# A nanobody against a Clostridiaceae DUF4829 protein

The target is a DUF4829 domain-containing protein from Clostridiaceae.

Target sequence, possibly a single domain: MFTGCTLTGLWYDGEISRKQADEWAEQYEAKEALVLLSNFDVDASGGDGSLNPNSTYTDWNWILVRNSDSEAWTLKTWGY

Starting nanobody, numbered sequentially along the chain: EVQLVESGGGLVQAGGSLRLSCVASGIKHKLLNMAWYRQPPGNERDWVATINGDRTYYADSVKGRFTVSRDNAKNTLYLQMNSLEPEDTATYYCWDNFYRIWGQGTLVTVSS

In silico complex, binder last:
Amino acid sequence: MFTGCTLTGLWYDGEISRKQADEWAEQYEAKEALVLLSNFDVDASGGDGSLNPNSTYTDWNWILVRNSDSEAWTLKTWGY
Amino acid sequence: EVQLVESGGGLVQAGGSLRLSCVASGIKHKLLNMAWYRQPPGNERDWVATINGDRTYYADSVKGRFTVSRDNAKNTLYLQMNSLEPEDTATYYCWDNFYRIWGQGTLVTVSS
Repeated sequence: MFTGCTLTGLWYDGEISRKQADEWAEQYEAKEALVLLSNFDVDASGGDGSLNPNSTYTDWNWILVRNSDSEAWTLKTWGY
Repeated sequence: EVQLVESGGGLVQAGGSLRLSCVASGIKHKLLNMAWYRQPPGNERDWVATINGDRTYYADSVKGRFTVSRDNAKNTLYLQMNSLEPEDTATYYCWDNFYRIWGQGTLVTVSS
């Protein structure tokens, strides 16, 4: 789905990510959620055709949850 | 069951305006993260605009012409489309990023 995309940034923003994480954890009924922000460039192919070709996406969110400190993070959804 | 129902599509001349609505039913939480996509005839579904909390995002092709907004009291997502062009012709779909569901779509046709 992200074939033809180049990641140009991935980070945790303490203000934005923490605010949203509590709401996502509540909605998914999870112990903890993690919200990461990203930037990426899309080539002429538009990925698998679901992204706008030749464009840049900024502040794209990745939503992960887990139910204990010992569990791996599960990716639940992504997007703006 | 959660459902999204789009409305407001129709035929409009180039330069005109339309406002689309997407009403959500069966939800337990606020409409925090929702988007509009569109599928031009014979093409893939393209992202148009997103509202995420108090932030909005737009595809380059619609910036300055389209505005996404939300009314949580009515569980409704809106897309105000101004300065419409024939290339905006598409079926417009509402997407909820938590439930990961689509609406049924509403057709917008922009004639020259």

All structures and outcomes here come from computational prediction, with nothing measured in a laboratory.

## Step 1: Positions 29, 32, 57 and 98

The binder receives His29Leu and Leu32Asp in CDR1, Tyr57Leu in CDR2 and Phe98Leu in CDR3. The starting design, our first incumbent, has no reliable placement on the target, so the old residues have no known partners. Predicted affinity falls. The variant also lacks a dependable pose, leaving no contacts to explain the loss.

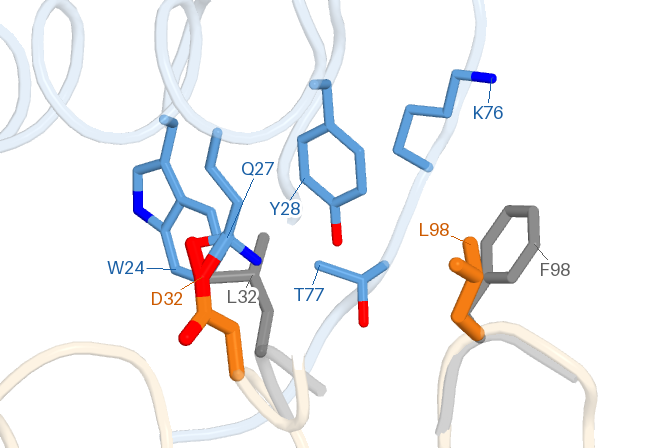
Phe98Leu and Leu32Asp near target Trp24, Gln27 and Tyr28, with the old binder overlaid on the new pose; old side chains are gray, new ones orange and target residues blue. Dashes in these pictures mark polar contacts in a single prediction; the text counts only contacts that most of the models share.

## Step 2: Positions 52, 55, 97 and 100

Asn52Tyr and Arg55Leu in CDR2, with Asn97Leu and Arg100Met in CDR3, make four polar binder positions more hydrophobic. The calculation disfavors the set. Placement remains uncertain, and the added nonpolar surface finds no identifiable partner.

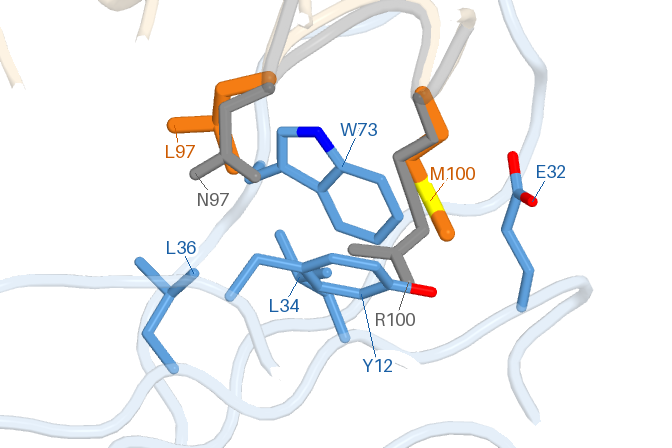
Asn97Leu and Arg100Met near target Tyr12, Leu34 and Trp73, with the old binder overlaid on the new pose.

## Step 3: Positions 29 and 100

His29Asn shortens a CDR1 side chain, and Arg100Leu removes a CDR3 charge. The result is a poorer predicted binder. With no trustworthy pose, the cause stays open and the incumbent stands.

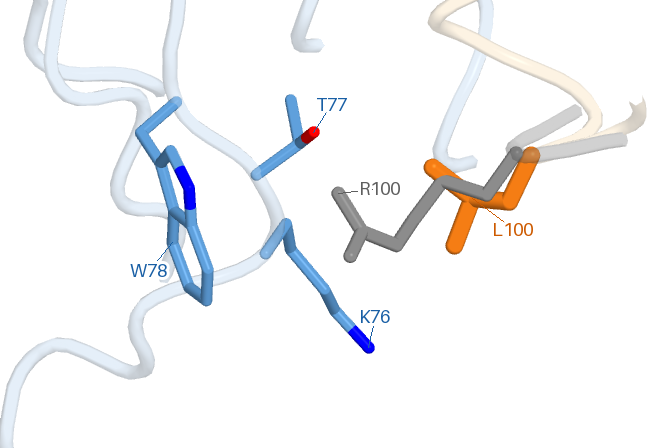
Arg100Leu beside target Lys76, Thr77 and Trp78.

## Step 4: Positions 52, 59, 98 and 100

Asn52Thr and Ala59Ser alter CDR2, while Phe98Tyr and Arg100Pro alter CDR3. Predicted affinity drops, and the binder remains unplaced. Proline could restrict the loop, but its effect cannot be separated from the others.

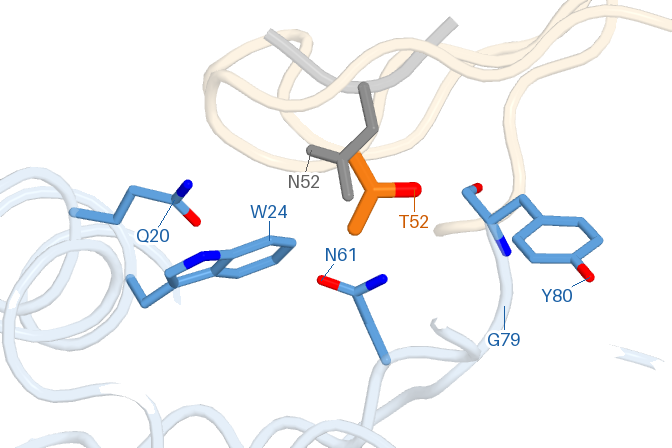
Asn52Thr near target Gln20, Trp24 and Asn61.

## Step 5: Positions 32 and 52

Leu32Arg adds a charge to CDR1, and Asn52Pro constrains the CDR2 backbone. This pair is disfavored by the calculation, with no credible interface to show why.

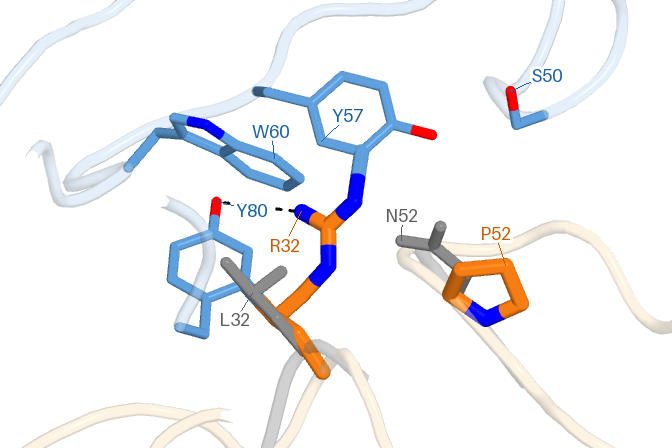
Leu32Arg and Asn52Pro near target Tyr57, Trp60 and Tyr80, with the old binder overlaid on the new pose.

## Step 6: Position 33

Asn33Ser trims a CDR1 residue that has no established partner. Predicted affinity is essentially unchanged, so the incumbent stays. Ser33 does rest against target Trp24 and hydrogen-bond to the backbone of target Tyr80, but these contacts apparently offer too little on their own.

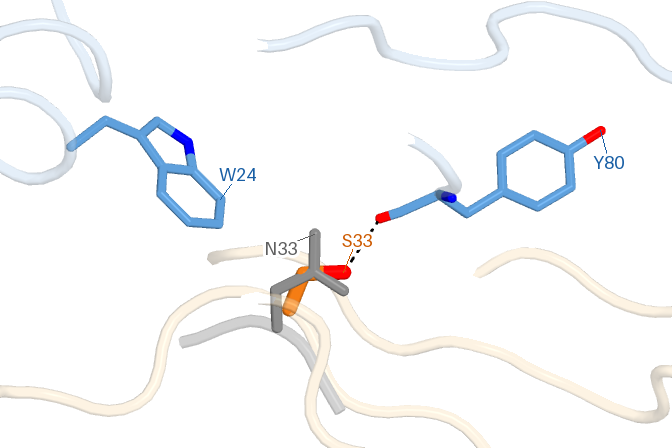
Asn33Ser with target Trp24 and Tyr80.

## Step 7: Positions 32, 57, 98 and 100

Leu32Arg in CDR1 and Tyr57Lys in CDR2 accompany Phe98Leu and Arg100Leu in CDR3. The variant is a poorer predicted binder than the starting design. It gives up two aromatic rings, though without a settled pose that is only a possible cause.

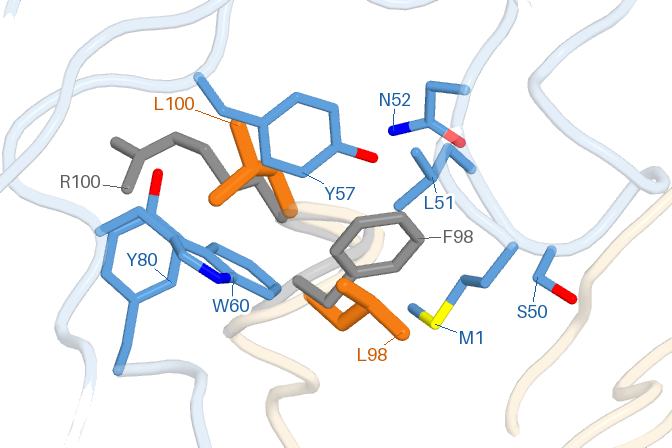
Phe98Leu and Arg100Leu near target Tyr57, Trp60 and Tyr80, with the old binder overlaid on the new pose.

## Step 8: Positions 52 and 53

Asn52Gln and Gly53Gln lengthen neighboring CDR2 residues, neither with a known partner. Predicted affinity rises sharply, and this variant becomes the incumbent.

Binder Gln52 lies against target Ile16 and hydrogen-bonds to target Gln20, Asn61 and the Asp59 backbone. Binder Gln53 touches target Ile16 and Lys19 and hydrogen-bonds to the Ile16 backbone. Glutamine probably suits this largely polar helical surface because its methylene groups can pack while its amide reaches bonding partners. The credit belongs to the pair.

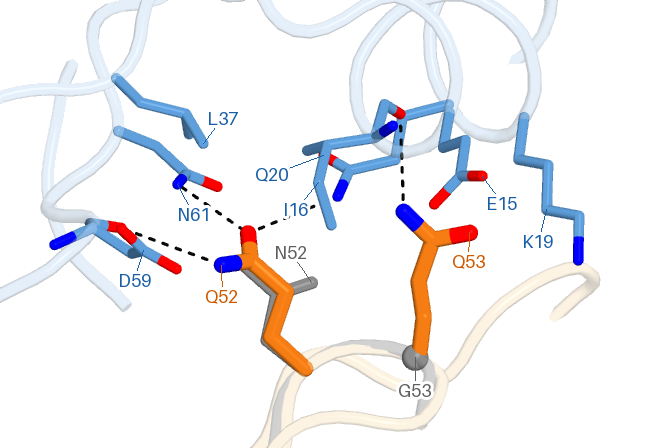
Asn52Gln and Gly53Gln near target Ile16, Lys19, Gln20 and Asn61, with the old binder overlaid on the new pose.

## Step 9: Positions 57 and 98 to 100

The mutations are Tyr57Ala in CDR2 and Phe98Asp, Tyr99Phe and Arg100Ile in CDR3. Binder Tyr57 contacts target Thr58 and Asp59, hydrogen-bonding to the latter. Binder Phe98 lies on target Glu23, Trp24 and Gln27, with a backbone hydrogen bond to Gln27, which binder Tyr99 only grazes. Binder Arg100 hydrogen-bonds to target Thr77 and the Trp78 backbone.

Predicted affinity falls steeply, and no reliable pose survives. Lost aromatic packing, lost arginine hydrogen bonds and a new negative charge near target Glu23 could all contribute.

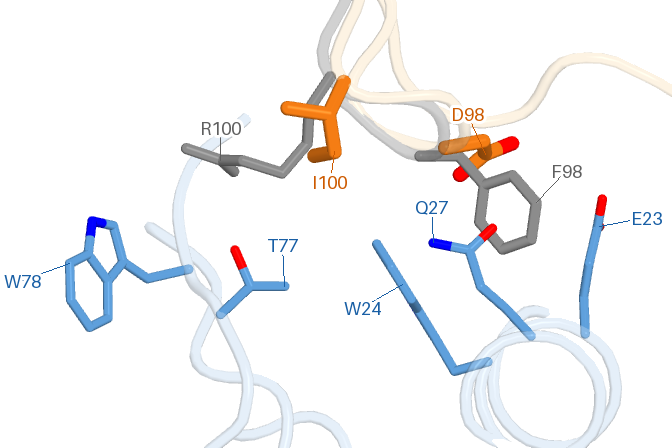
Phe98Asp and Arg100Ile near target Glu23, Trp24, Thr77 and Trp78, with the variant overlaid on the earlier pose.

## Step 10: Positions 29, 33, 56 and 97

His29Lys and Asn33Gln in CDR1 join Thr56Pro in CDR2 and Asn97Ile in CDR3. Binder His29 brushes target Glu23, Asn33 hydrogen-bonds to target Asn61, Thr56 has no stable partner, and Asn97 touches target Gly79 and Tyr80. The calculation favors the combination, and all four mutations carry forward.

The pose shifts. Binder Lys29 forms a salt bridge with target Glu29 and hydrogen-bonds to the target's Gln27 backbone. Binder Gln33 packs against target Trp24 and Tyr80 and bonds to the Tyr80 backbone, while Pro56 makes no lasting contact. Binder Ile97 fits against target Trp24 and Thr77 through Tyr80, its backbone bonding to Thr77.

Elsewhere, binder Leu32 gains packing on target Glu23 and Trp24, and the Lys30 backbone bonds to target Gln27, while binder Trp47 and Thr50 lose some contacts. Better coverage of the aromatic patch and a complementary charge are plausible reasons for the gain, though no mutation is isolated.

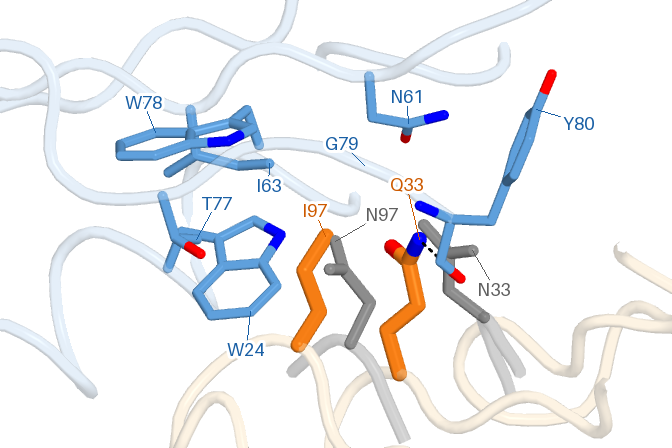
Asn97Ile and Asn33Gln with target Trp24, Trp78 and Tyr80.

## Step 11: Positions 32, 50, 55 and 100

Leu32Ile in CDR1 comes with Thr50Ser and Arg55Asn in CDR2 and Arg100Tyr in CDR3. Binder Leu32 rests on target Glu23, Trp24 and Gln27, Thr50 bonds to the target's Tyr80 backbone, and Arg55 skims target Gln20. Binder Arg100 lies along target Trp78, bonding to its backbone and to target Thr77.

This is a poorer predicted binder. Ile32 and Ser50 preserve the old contacts, and Asn55 has no stable partner. Tyr100 still packs and hydrogen-bonds with target Trp78 but loses Thr77, and binder Ile97 slips off target Tyr80. These losses may outweigh the gains, which include a salt bridge from binder Lys30 to target Glu23.

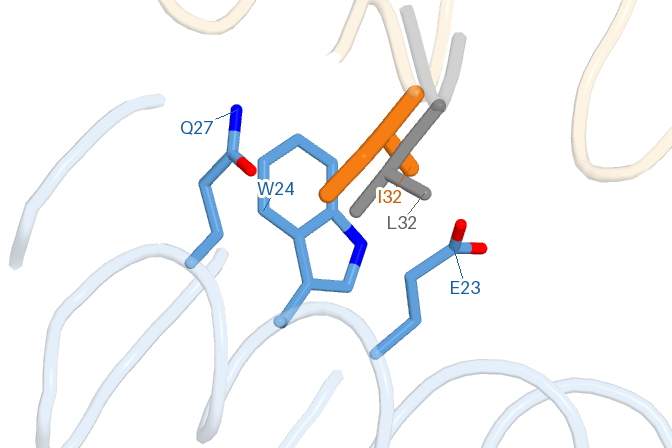
Leu32Ile with target Glu23, Trp24 and Gln27.

## Step 12: Position 32

Leu32Ile now comes alone, at the CDR1 site touching target Glu23, Trp24 and Gln27. Predicted affinity holds about level, and the incumbent keeps leucine. Isoleucine makes the same contacts, and the salt bridge from binder Lys30 to target Glu23 reappears without evident benefit. The previous loss therefore probably involves the other mutations.

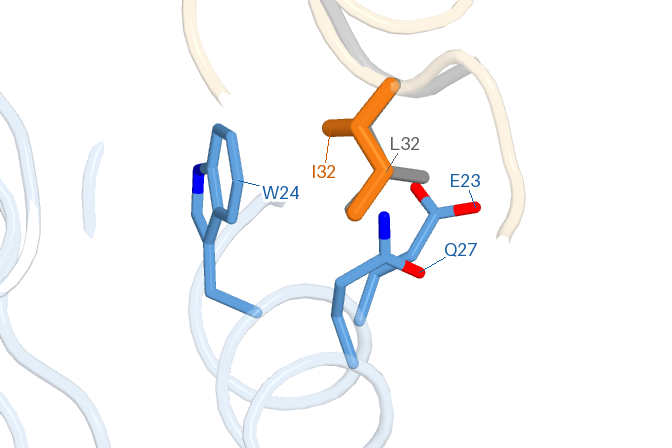
Leu32Ile on its own, beside target Glu23, Trp24 and Gln27.

## Step 13: Position 30

Lys30Leu replaces a CDR1 residue whose backbone hydrogen-bonds to target Gln27. The calculation strongly disfavors it, and the pose becomes unreliable. Leucine could make the same backbone bond, so the contacts do not explain the loss. Lysine's charge may matter near the target's acidic Glu23 and Glu26.

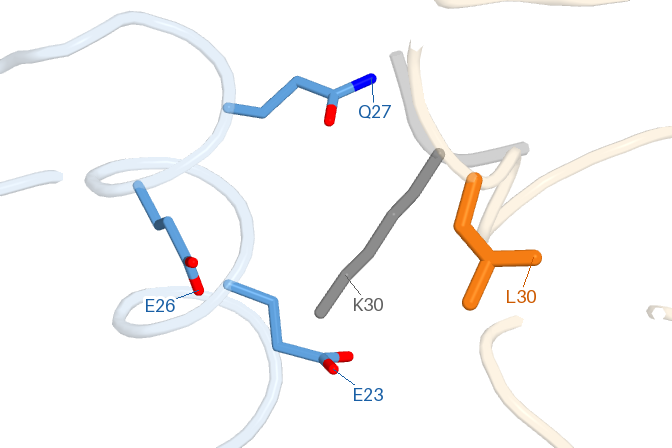
Lys30Leu near target Glu23, Glu26 and Gln27, with the variant overlaid on the earlier pose.

## Step 14: Position 30

Lys30Phe puts an aromatic ring at the same site, where the binder backbone meets target Gln27. Down goes predicted affinity, by a wide margin, and no dependable pose remains. Two differently shaped hydrophobic residues fare alike, suggesting a preference for a charged or polar side chain.

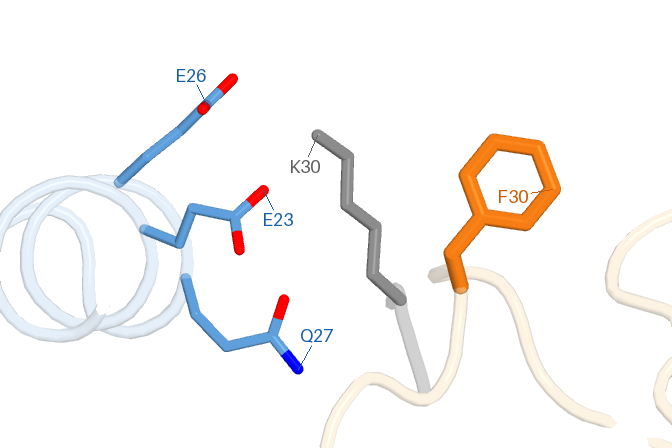
Lys30Phe near target Glu23, Glu26 and Gln27, with the variant overlaid on the earlier pose.

## Step 15: Position 34

Met34Ser shrinks a CDR1 residue with no persistent target contact. The variant is a better predicted binder and becomes the incumbent. Ser34 also stays clear of the target, while binder Lys29 gains packing on target Glu29 and binder Gln53 loses a hydrogen bond to target Glu23. These small changes hardly explain the gain. Position 34 usually points into the nanobody core, so an indirect adjustment of the loop is possible.

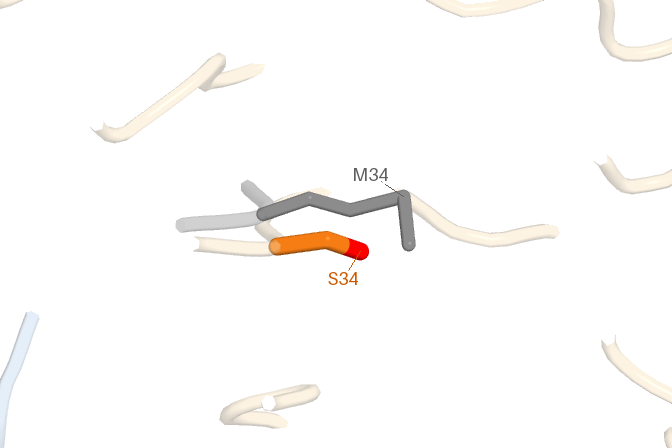
Met34Ser, with no target residue near enough to be drawn.

## Step 16: Positions 33 and 52

Gln33Tyr in CDR1 is paired with Gln52Asn in CDR2. Binder Gln33 packs against target Trp24 and Tyr80 and bonds to target Asn61 and the Tyr80 backbone. Binder Gln52 now touches target Gln20 and bonds to target Glu23.

Predicted affinity falls markedly. Tyr33 retains the packing and the Asn61 bond but loses the backbone bond, and binder Asn52 scarcely reaches target Gln20 and Asn61. Binder Thr50 loses its bond to target Tyr80, Arg55 its salt bridge to target Glu23, and Asp46 its bond to target Asn52. New contacts from binder Lys30 and Gln53 do not compensate. Extra bulk at 33, shorter reach at 52, or both may disrupt the polar network.

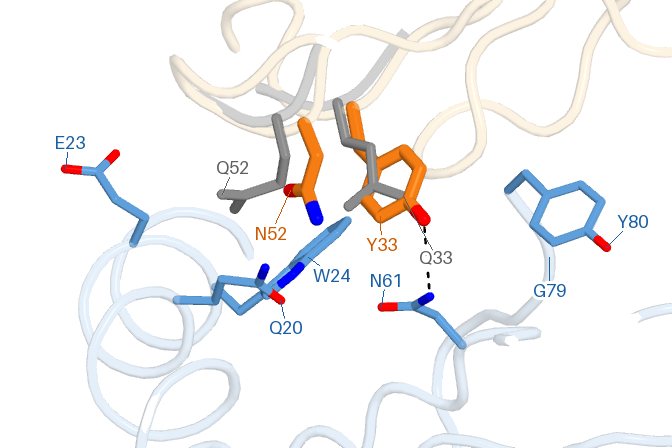
Gln33Tyr and Gln52Asn with target Gln20, Glu23, Trp24, Asn61 and Tyr80.

## Step 17: Position 97

Ile97Asp changes the CDR3 residue that sits against target Trp24 and Thr77 through Tyr80, with a backbone bond to Thr77. A far poorer predicted binder results, with no reliable pose. Aspartate probably forfeits nonpolar packing and pays to bury a charge among aromatic rings.

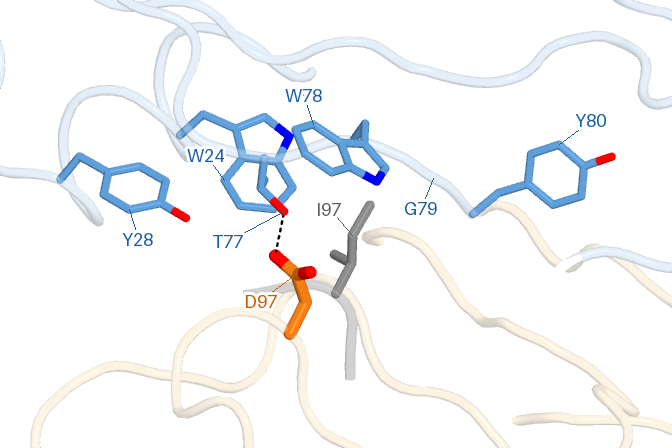
Ile97Asp amid target Trp24, Tyr28, Trp78 and Tyr80.

## What the predictions favor

The best design is the incumbent from step 15, carrying His29Lys, Asn33Gln, Met34Ser, Asn52Gln, Gly53Gln, Thr56Pro and Asn97Ile. It is a far better predicted binder than the start, with a confidently modelled interface.

Final sequence: EVQLVESGGGLVQAGGSLRLSCVASGIKKKLLQSAWYRQPPGNERDWVATIQQDRPYYADSVKGRFTVSRDNAKNTLYLQMNSLEPEDTATYYCWDIFYRIWGQGTLVTVSS

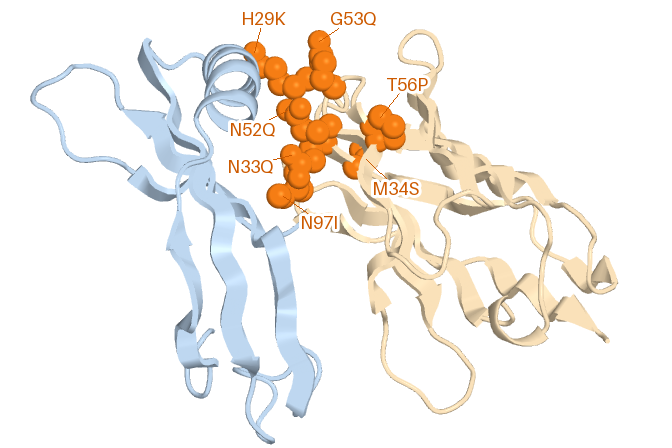
The final complex, with the target pale blue, the binder pale orange and side chains that differ from the start as orange spheres.

The predictions favor nonpolar cover for target Trp24 and its neighbors: isoleucine at binder position 97, phenylalanine at 98, and leucine or isoleucine at 32. Target Tyr80 takes packing from binder Trp47 and hydrogen bonds to its backbone from binder Gln33 and Thr50. Binder framework residues 44 to 46 add contacts with the target's Asn52 and Pro53 loop.

Around this center, long polar side chains are favored. Binder Gln52, Gln53 and Arg55 meet the target helix at Gln20 and Glu23, binder Lys29 pairs with target Glu29, and binder Arg100 engages target Thr77 and Trp78. Support for these residues comes from contacts and combined mutations, whereas single mutations support Lys30, Ser34 and Ile97.

The calculations argue most directly against leucine or phenylalanine at binder position 30 and aspartate at 97. They also disfavor Tyr33 together with Asn52, and every tested combination that replaces Phe98 or Arg100.